# Mutating a minibinder against a Paenibacillus SRPBCC domain-containing protein

Target sequence: MEVGKTKSVGYQVGVRRTLPLTLEEAWEMIVSPRGINVWLGETSSYDFSVGANYYTREGISGEIRVLNERQNVRLTWKKEQWERASTLQIRTIEQLNGKCTISFHQENLPSTKDREEMKVRWEEVLEKLMQGI

Starting binder (77 residues): GVDVVYDQYIQKLDSQDFTPEQELEVIFDTIDKIIDNPDISEEEKKEAVSTLIKNAKQVLRYPFPSPAINALLDLLQ

Modelled complex:
Amino acid sequence: MEVGKTKSVGYQVGVRRTLPLTLEEAWEMIVSPRGINVWLGETSSYDFSVGANYYTREGISGEIRVLNERQNVRLTWKKEQWERASTLQIRTIEQLNGKCTISFHQENLPSTKDREEMKVRWEEVLEKLMQGI
Amino acid sequence: GVDVVYDQYIQKLDSQDFTPEQELEVIFDTIDKIIDNPDISEEEKKEAVSTLIKNAKQVLRYPFPSPAINALLDLLQ
Repeated sequence: MEVGKTKSVGYQVGVRRTLPLTLEEAWEMIVSPRGINVWLGETSSYDFSVGANYYTREGISGEIRVLNERQNVRLTWKKEQWERASTLQIRTIEQLNGKCTISFHQENLPSTKDREEMKVRWEEVLEKLMQGI
Repeated sequence: GVDVVYDQYIQKLDSQDFTPEQELEVIFDTIDKIIDNPDISEEEKKEAVSTLIKNAKQVLRYPFPSPAINALLDLLQ
């Protein structure tokens, strides 16, 4: 850990939605093959384990860096044309009154334009996940 | 009741793309509002504040939070 230092996080974006889901239901939407198809797309592997590499039909590639059951998954996420990978983190956050928040936070994006594009992407992903409820 | 204050917290975070640091600020502001509200029962305060503290701790487990926020939350434990 780099105390007092911040790795360059580039541009960042956060998008979230609080849904009438239990924590377990929300987590399943993130780690199930159906859910992975929605937020990541068709991928080379649906076996999400720390250290696993993936690439998608769209051309997205990366590595699973953190997986904490019913809390978060963190992965690198890179378009072919980007010089560096971004970091994507998805959280499931238990809330009061039987609700759960699903949060997408991405950092180390290369530009303001890419940030706005990713904001739209994750908003659309959340809409699609909501349609599956 | 507590539901009004908690729903305001949810609405605020769901309406904007807050950084982890800003999320923690909103959580602590919400805790203060709940604690200071005489119309919320002690049982409701305990449940809501416990949930909010749990959410704040989850933010700290991410590599994104600043060192200053990590130090602050250590003091609150």

The site lay mostly on the target's strands, which presented Arg16, Arg74 and Arg91 alongside Thr18, Gln95, Leu96 and His105, with Arg115 on a helix. The binder met them mainly through its first and third helices. All structures and binding changes here are computational predictions, not observations. The reference means the best design so far, initially the starting binder.

## Asp14Met + Pro63Phe

Asp14Met + Pro63Phe was predicted to bind far more weakly than the reference. Asp14 had hydrogen-bonded to the backbone and side chain of target Thr18, and methionine kept neither bond. Phe63 reached target Arg91 and His105, and the binder shifted.

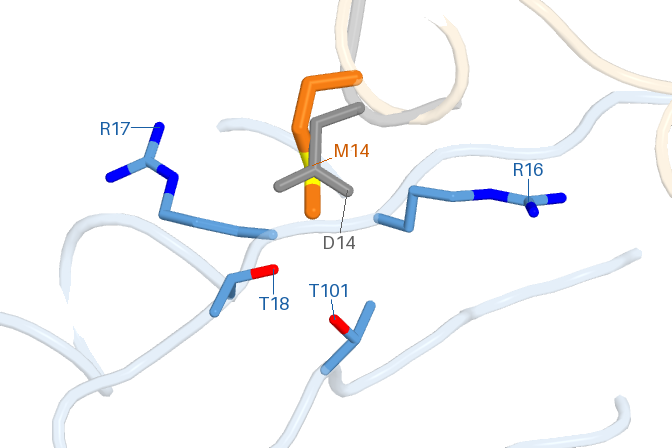
Asp14Met near target Arg16, Arg17 and Thr18, with the old side chain gray, the new one orange and target residues blue. Only one of the repeated predictions is pictured each time, with dashes for its possible hydrogen bonds; only those that persist from model to model count as bonds in the text.

## Tyr6Leu + Leu13Tyr + Tyr62Asp + Phe64Arg

Against the reference, these four mutations likely lost heavily on binding. Leu6 gave up tyrosine's hydrogen bond to target Gln95. Asp62 formed a salt bridge with target Arg74, but Arg64 put positive charge beside target Arg91, a plausible source of repulsion.

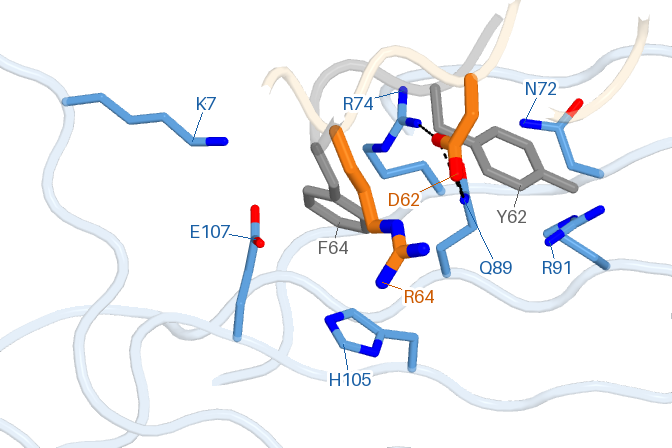
Tyr62Asp and Phe64Arg near target Arg74, Gln89, Arg91 and His105.

## Asp17Glu + Gln58Ala

With Asp17Glu + Gln58Ala, binding was expected to increase, and this became the reference. In the binder's loop, the longer Glu17 kept the salt bridge to target Arg115 and added a hydrogen bond to the target's Gly14 backbone. Ala58 traded glutamine's backbone bonds with target Gln71 and Thr92 for contact with Ile93. Neither mutation was tested alone.

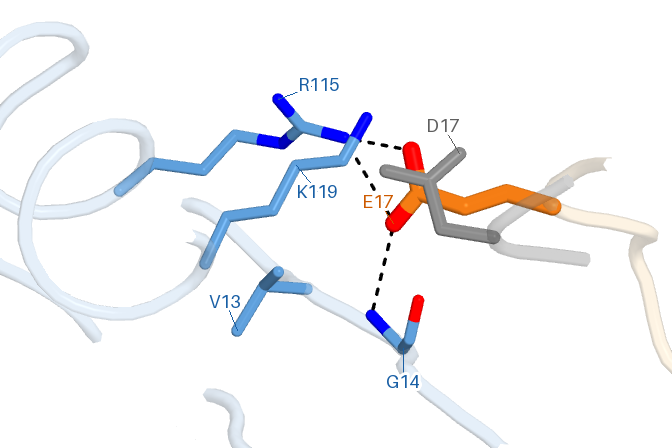
Asp17Glu near target Gly14, Arg115 and Lys119.

## Asp14Glu + Asn55Tyr

For Asp14Glu + Asn55Tyr, the predicted verdict was strongly unfavorable. Asp14 had engaged target Arg16 and Thr18, while Asn55 had hydrogen-bonded to target Glu94 and Gln95. Larger residues may have disrupted both patches, but the variant could not be placed reliably.

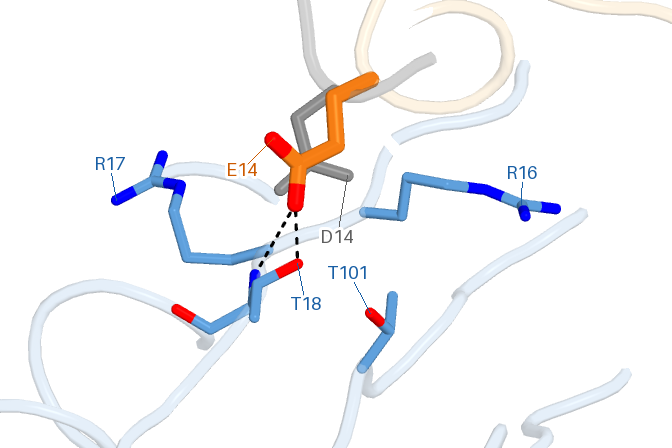
Asp14Glu near target Arg16, Arg17 and Thr18.

## Pro63Phe

Modelled binding after Pro63Phe alone was better than the reference's, so it was carried forward. Proline had touched target Arg74 and Gln89, whereas the ring lay against Gln89, Arg91 and His105, probably a good match for the flat faces of arginine and histidine. The binder shifted, and its Phe18 gained a backbone-to-backbone hydrogen bond with target Gly14. In hindsight, Asp14Met looked like the first design's problem.

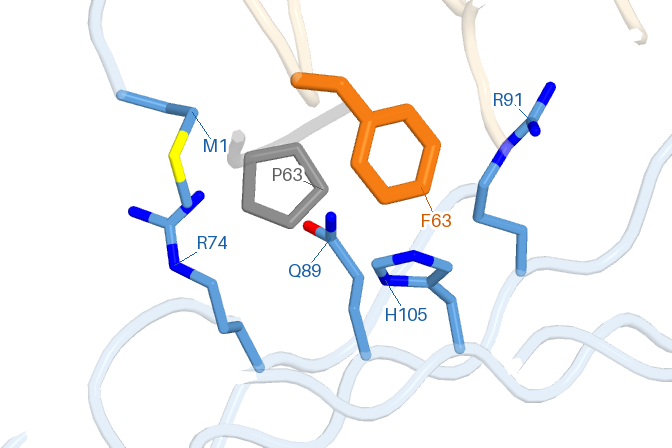
Pro63Phe near target Gln89, Arg91 and His105.

## Leu13Met + Asp14Trp

Leu13Met + Asp14Trp hurt predicted binding badly. No dependable placement emerged. Both original residues had contacted target Arg16, and bulky, neutral tryptophan could not have reproduced aspartate's salt bridge.

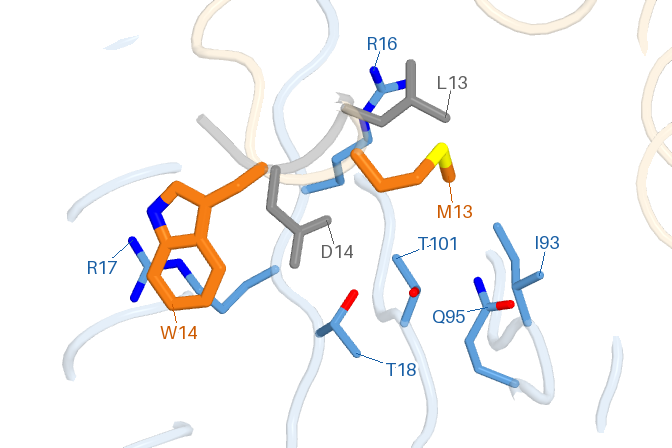
Leu13Met and Asp14Trp near target Arg16, Arg17 and Thr18.

## Pro20Asn + Ala48Ser + Tyr62Ala + Phe63His

This variant was computed to be a much weaker binder than the reference. Asn20 added hydrogen bonds to target Gln12 and His105, and Ser48 changed little. However, Ala62 lost tyrosine's contacts with target Gln71 and Asn72, and His63 held no lasting contact. Those losses at the end of the third helix probably outweighed the gains.

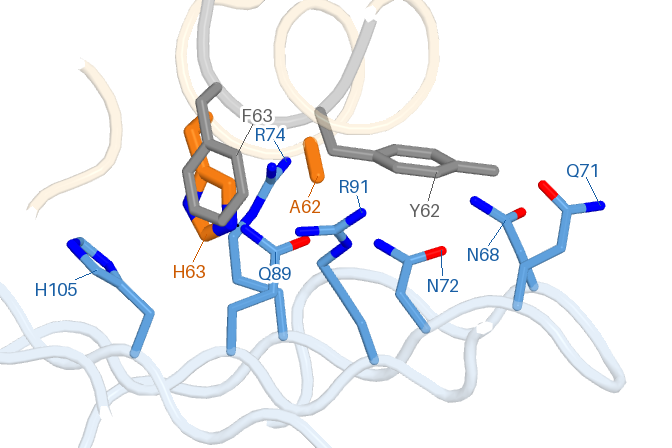
Tyr62Ala and Phe63His near target Gln71, Asn72, Arg91 and His105.

## Tyr6Arg + Glu17Leu + Phe18Tyr + Lys54Asp

These mutations likely lost to the reference on binding by a wide margin. Leucine removed the charge that had paired with target Arg115 and Lys119, while the well-connected Tyr6 and Phe18 also changed. With the complex too uncertain to interpret, no single culprit could be named.

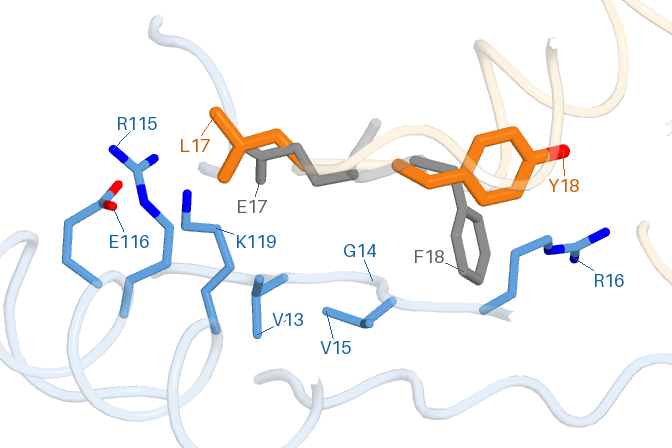
Glu17Leu and Phe18Tyr near target Gly14, Arg16, Arg115 and Lys119.

## Glu23Arg + Glu47Tyr + Phe63Tyr + Phe64His

With these four, binding was expected to fall sharply. Glu23 had bridged target Arg16 and Arg91, so reversing its charge plausibly turned attraction into repulsion. That remained an inference, as no trustworthy arrangement was found.

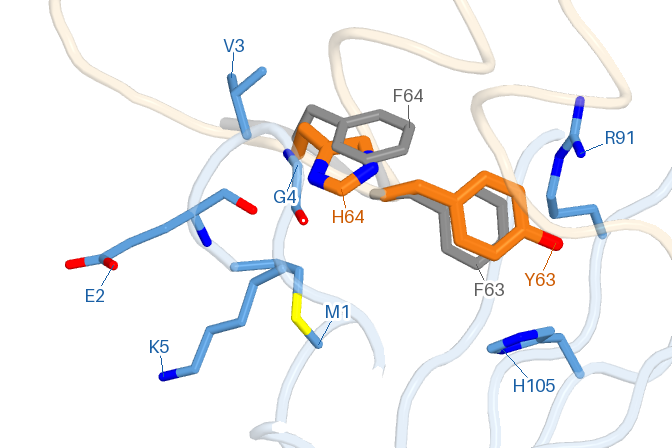
Phe63Tyr and Phe64His, overlaid on the earlier design's pose, near target Arg91 and His105.

## Asp14Thr

For Asp14Thr, the computed verdict was very unfavorable. Threonine only grazed target Arg16 and Arg17, losing the salt bridge and both hydrogen bonds to target Thr18. The binder's Phe18 also let go of target Gly14 and Val15. This single mutation suggested that a small polar group was no substitute for the carboxylate.

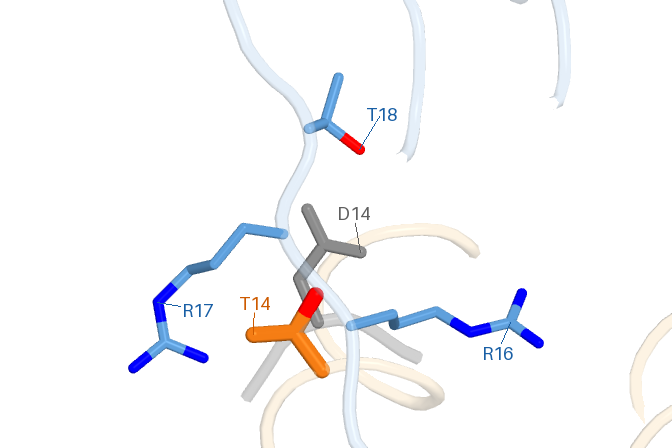
Asp14Thr near target Arg16, Arg17 and Thr18.

## Leu13Tyr + Phe63Thr

Predicted binding after Leu13Tyr + Phe63Thr was far worse than the reference's. Tyr13 added contact with target Thr101, but the binder's Asp14 and Glu23 both lost their salt bridges to target Arg16, perhaps through crowding. Thr63 hydrogen-bonded to target Gln89 but gave up the ring's contacts with Arg91 and His105.

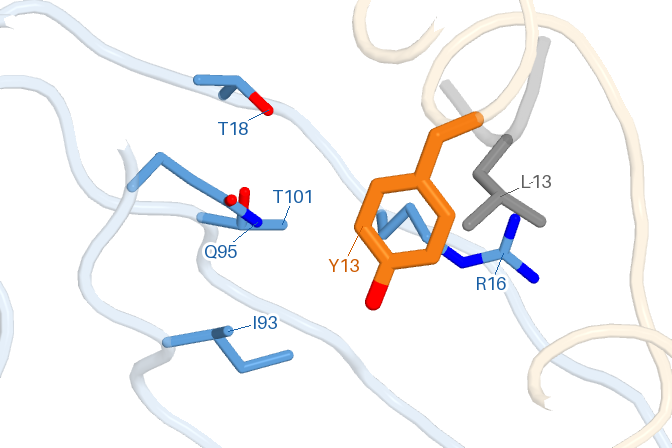
Leu13Tyr near target Arg16, Ile93 and Thr101.

## Ile10Val + Tyr62Ile + Phe63Asp + Phe64Gln

This combination hurt modelled binding. Val10 kept isoleucine's partners, but Ile62 dropped tyrosine's hydrogen bonds. Asp63 found no stable partner despite the target's nearby arginines, suggesting that this position needed a ring more than a charge.

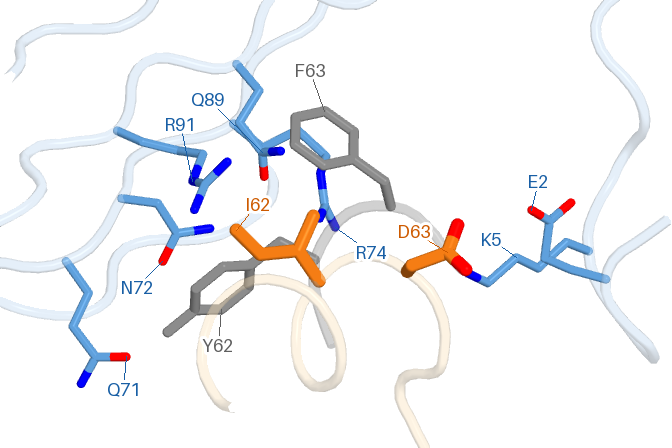
Tyr62Ile and Phe63Asp near target Gln71, Arg74, Gln89 and Arg91.

## Tyr9Phe + Lys12Glu + Ala58Gln + Tyr62Asp

This variant was predicted to be a stronger binder, and all four mutations entered the reference. Asp62 kept tyrosine's hydrogen bonds to target Gln71 and Gln89, adding bonds to Asn72 and Arg74 and a salt bridge with Arg91. The restored Gln58 bonded to the target's Thr92 backbone, while Phe9 and Glu12 made little or no contact.

Asp62 was a plausible contributor, though never isolated. Its earlier, losing appearance had come with different companions, including Arg64.

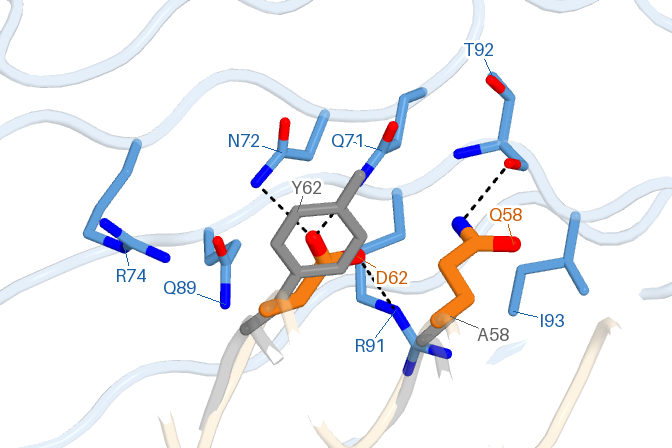
Tyr62Asp and Ala58Gln near target Gln71, Asn72, Arg91 and Thr92.

## Asp3Ser + Glu17Tyr + Phe18Thr + Phe63Tyr

Against the reference, this set likely lost on binding. Ser3 dropped the hydrogen bond to target Asn97, and Tyr17 the salt bridge to target Arg115. Threonine at binder position 18 only skimmed the strand that phenylalanine had covered. Tyr63 kept its ring contacts and bonded to target Gln89, making it a less likely cause.

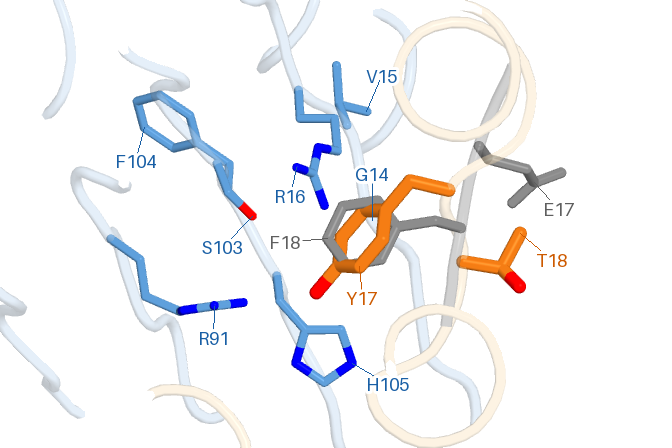
Glu17Tyr and Phe18Thr near target Gly14, Val15, Arg16 and His105.

## Asp14Glu + Glu17Lys + Pro20Val + Ala48Asn

With these mutations, binding was expected to drop steeply. No credible complex was obtained. Lys17 may have been repelled by target Arg115 and Lys119, though Asp14 and Pro20, which had touched target His105, changed too.

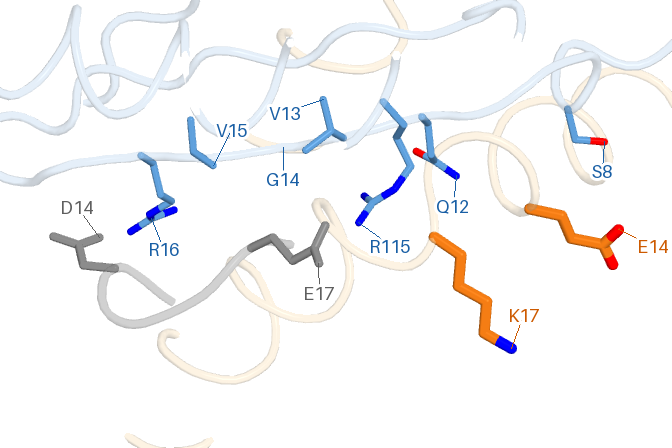
Asp14Glu and Glu17Lys, overlaid on the earlier design's pose, near target Gly14, Arg16 and Arg115.

## Asp7Asn + Phe9Tyr + Asp14Glu + Glu47Leu

For this set, the predicted verdict was unfavorable. Asn7 and Tyr9 stayed peripheral, and Leu47 kept the contact with target Leu96. Glu14 retained the bond to target Thr18's backbone but lost the one to its side chain, along with the Arg16 salt bridge. The charge was unchanged, so the extra length probably fitted poorly.

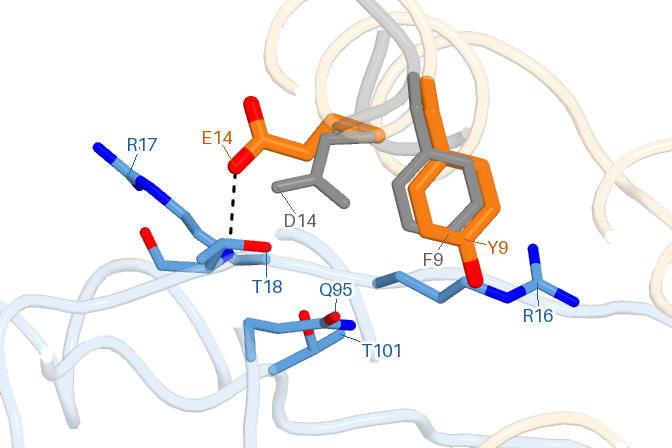
Asp14Glu and Phe9Tyr near target Arg16, Thr18 and Gln95.

## What this target wants from a binder

The best design carried Tyr9Phe + Lys12Glu + Asp17Glu + Tyr62Asp + Pro63Phe, with position 58 back at glutamine. It had a confidently modelled interface and was predicted to bind far better than the start.

Final binder: GVDVVYDQFIQELDSQEFTPEQELEVIFDTIDKIIDNPDISEEEKKEAVSTLIKNAKQVLRDFFPSPAINALLDLLQ

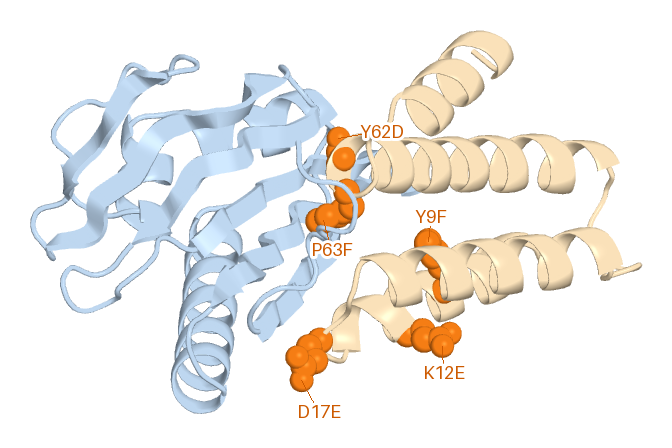
The final complex, with the target pale blue, the binder pale orange and side chains that differ from the start as orange spheres.

The predictions favored well-placed acids facing the target's arginines: binder Asp14 at Arg16 and Thr18, Glu17 at Arg115, Glu23 between Arg16 and Arg91, and Asp62 at Arg91. They also favored phenylalanine at binder position 63, against target Arg91 and His105, and at 18, along target Gly14 to Arg16. Binder Tyr6, Asn55 and Gln58 supplied hydrogen bonds along target Thr92 to Gln95.

Only Asp14 and Phe63 were supported by single mutations, so the rest is less certain. The predictions argued against replacing Asp14, even with glutamate, against small or charged residues at 63, and against positive charge at binder positions 17, 23 or 64.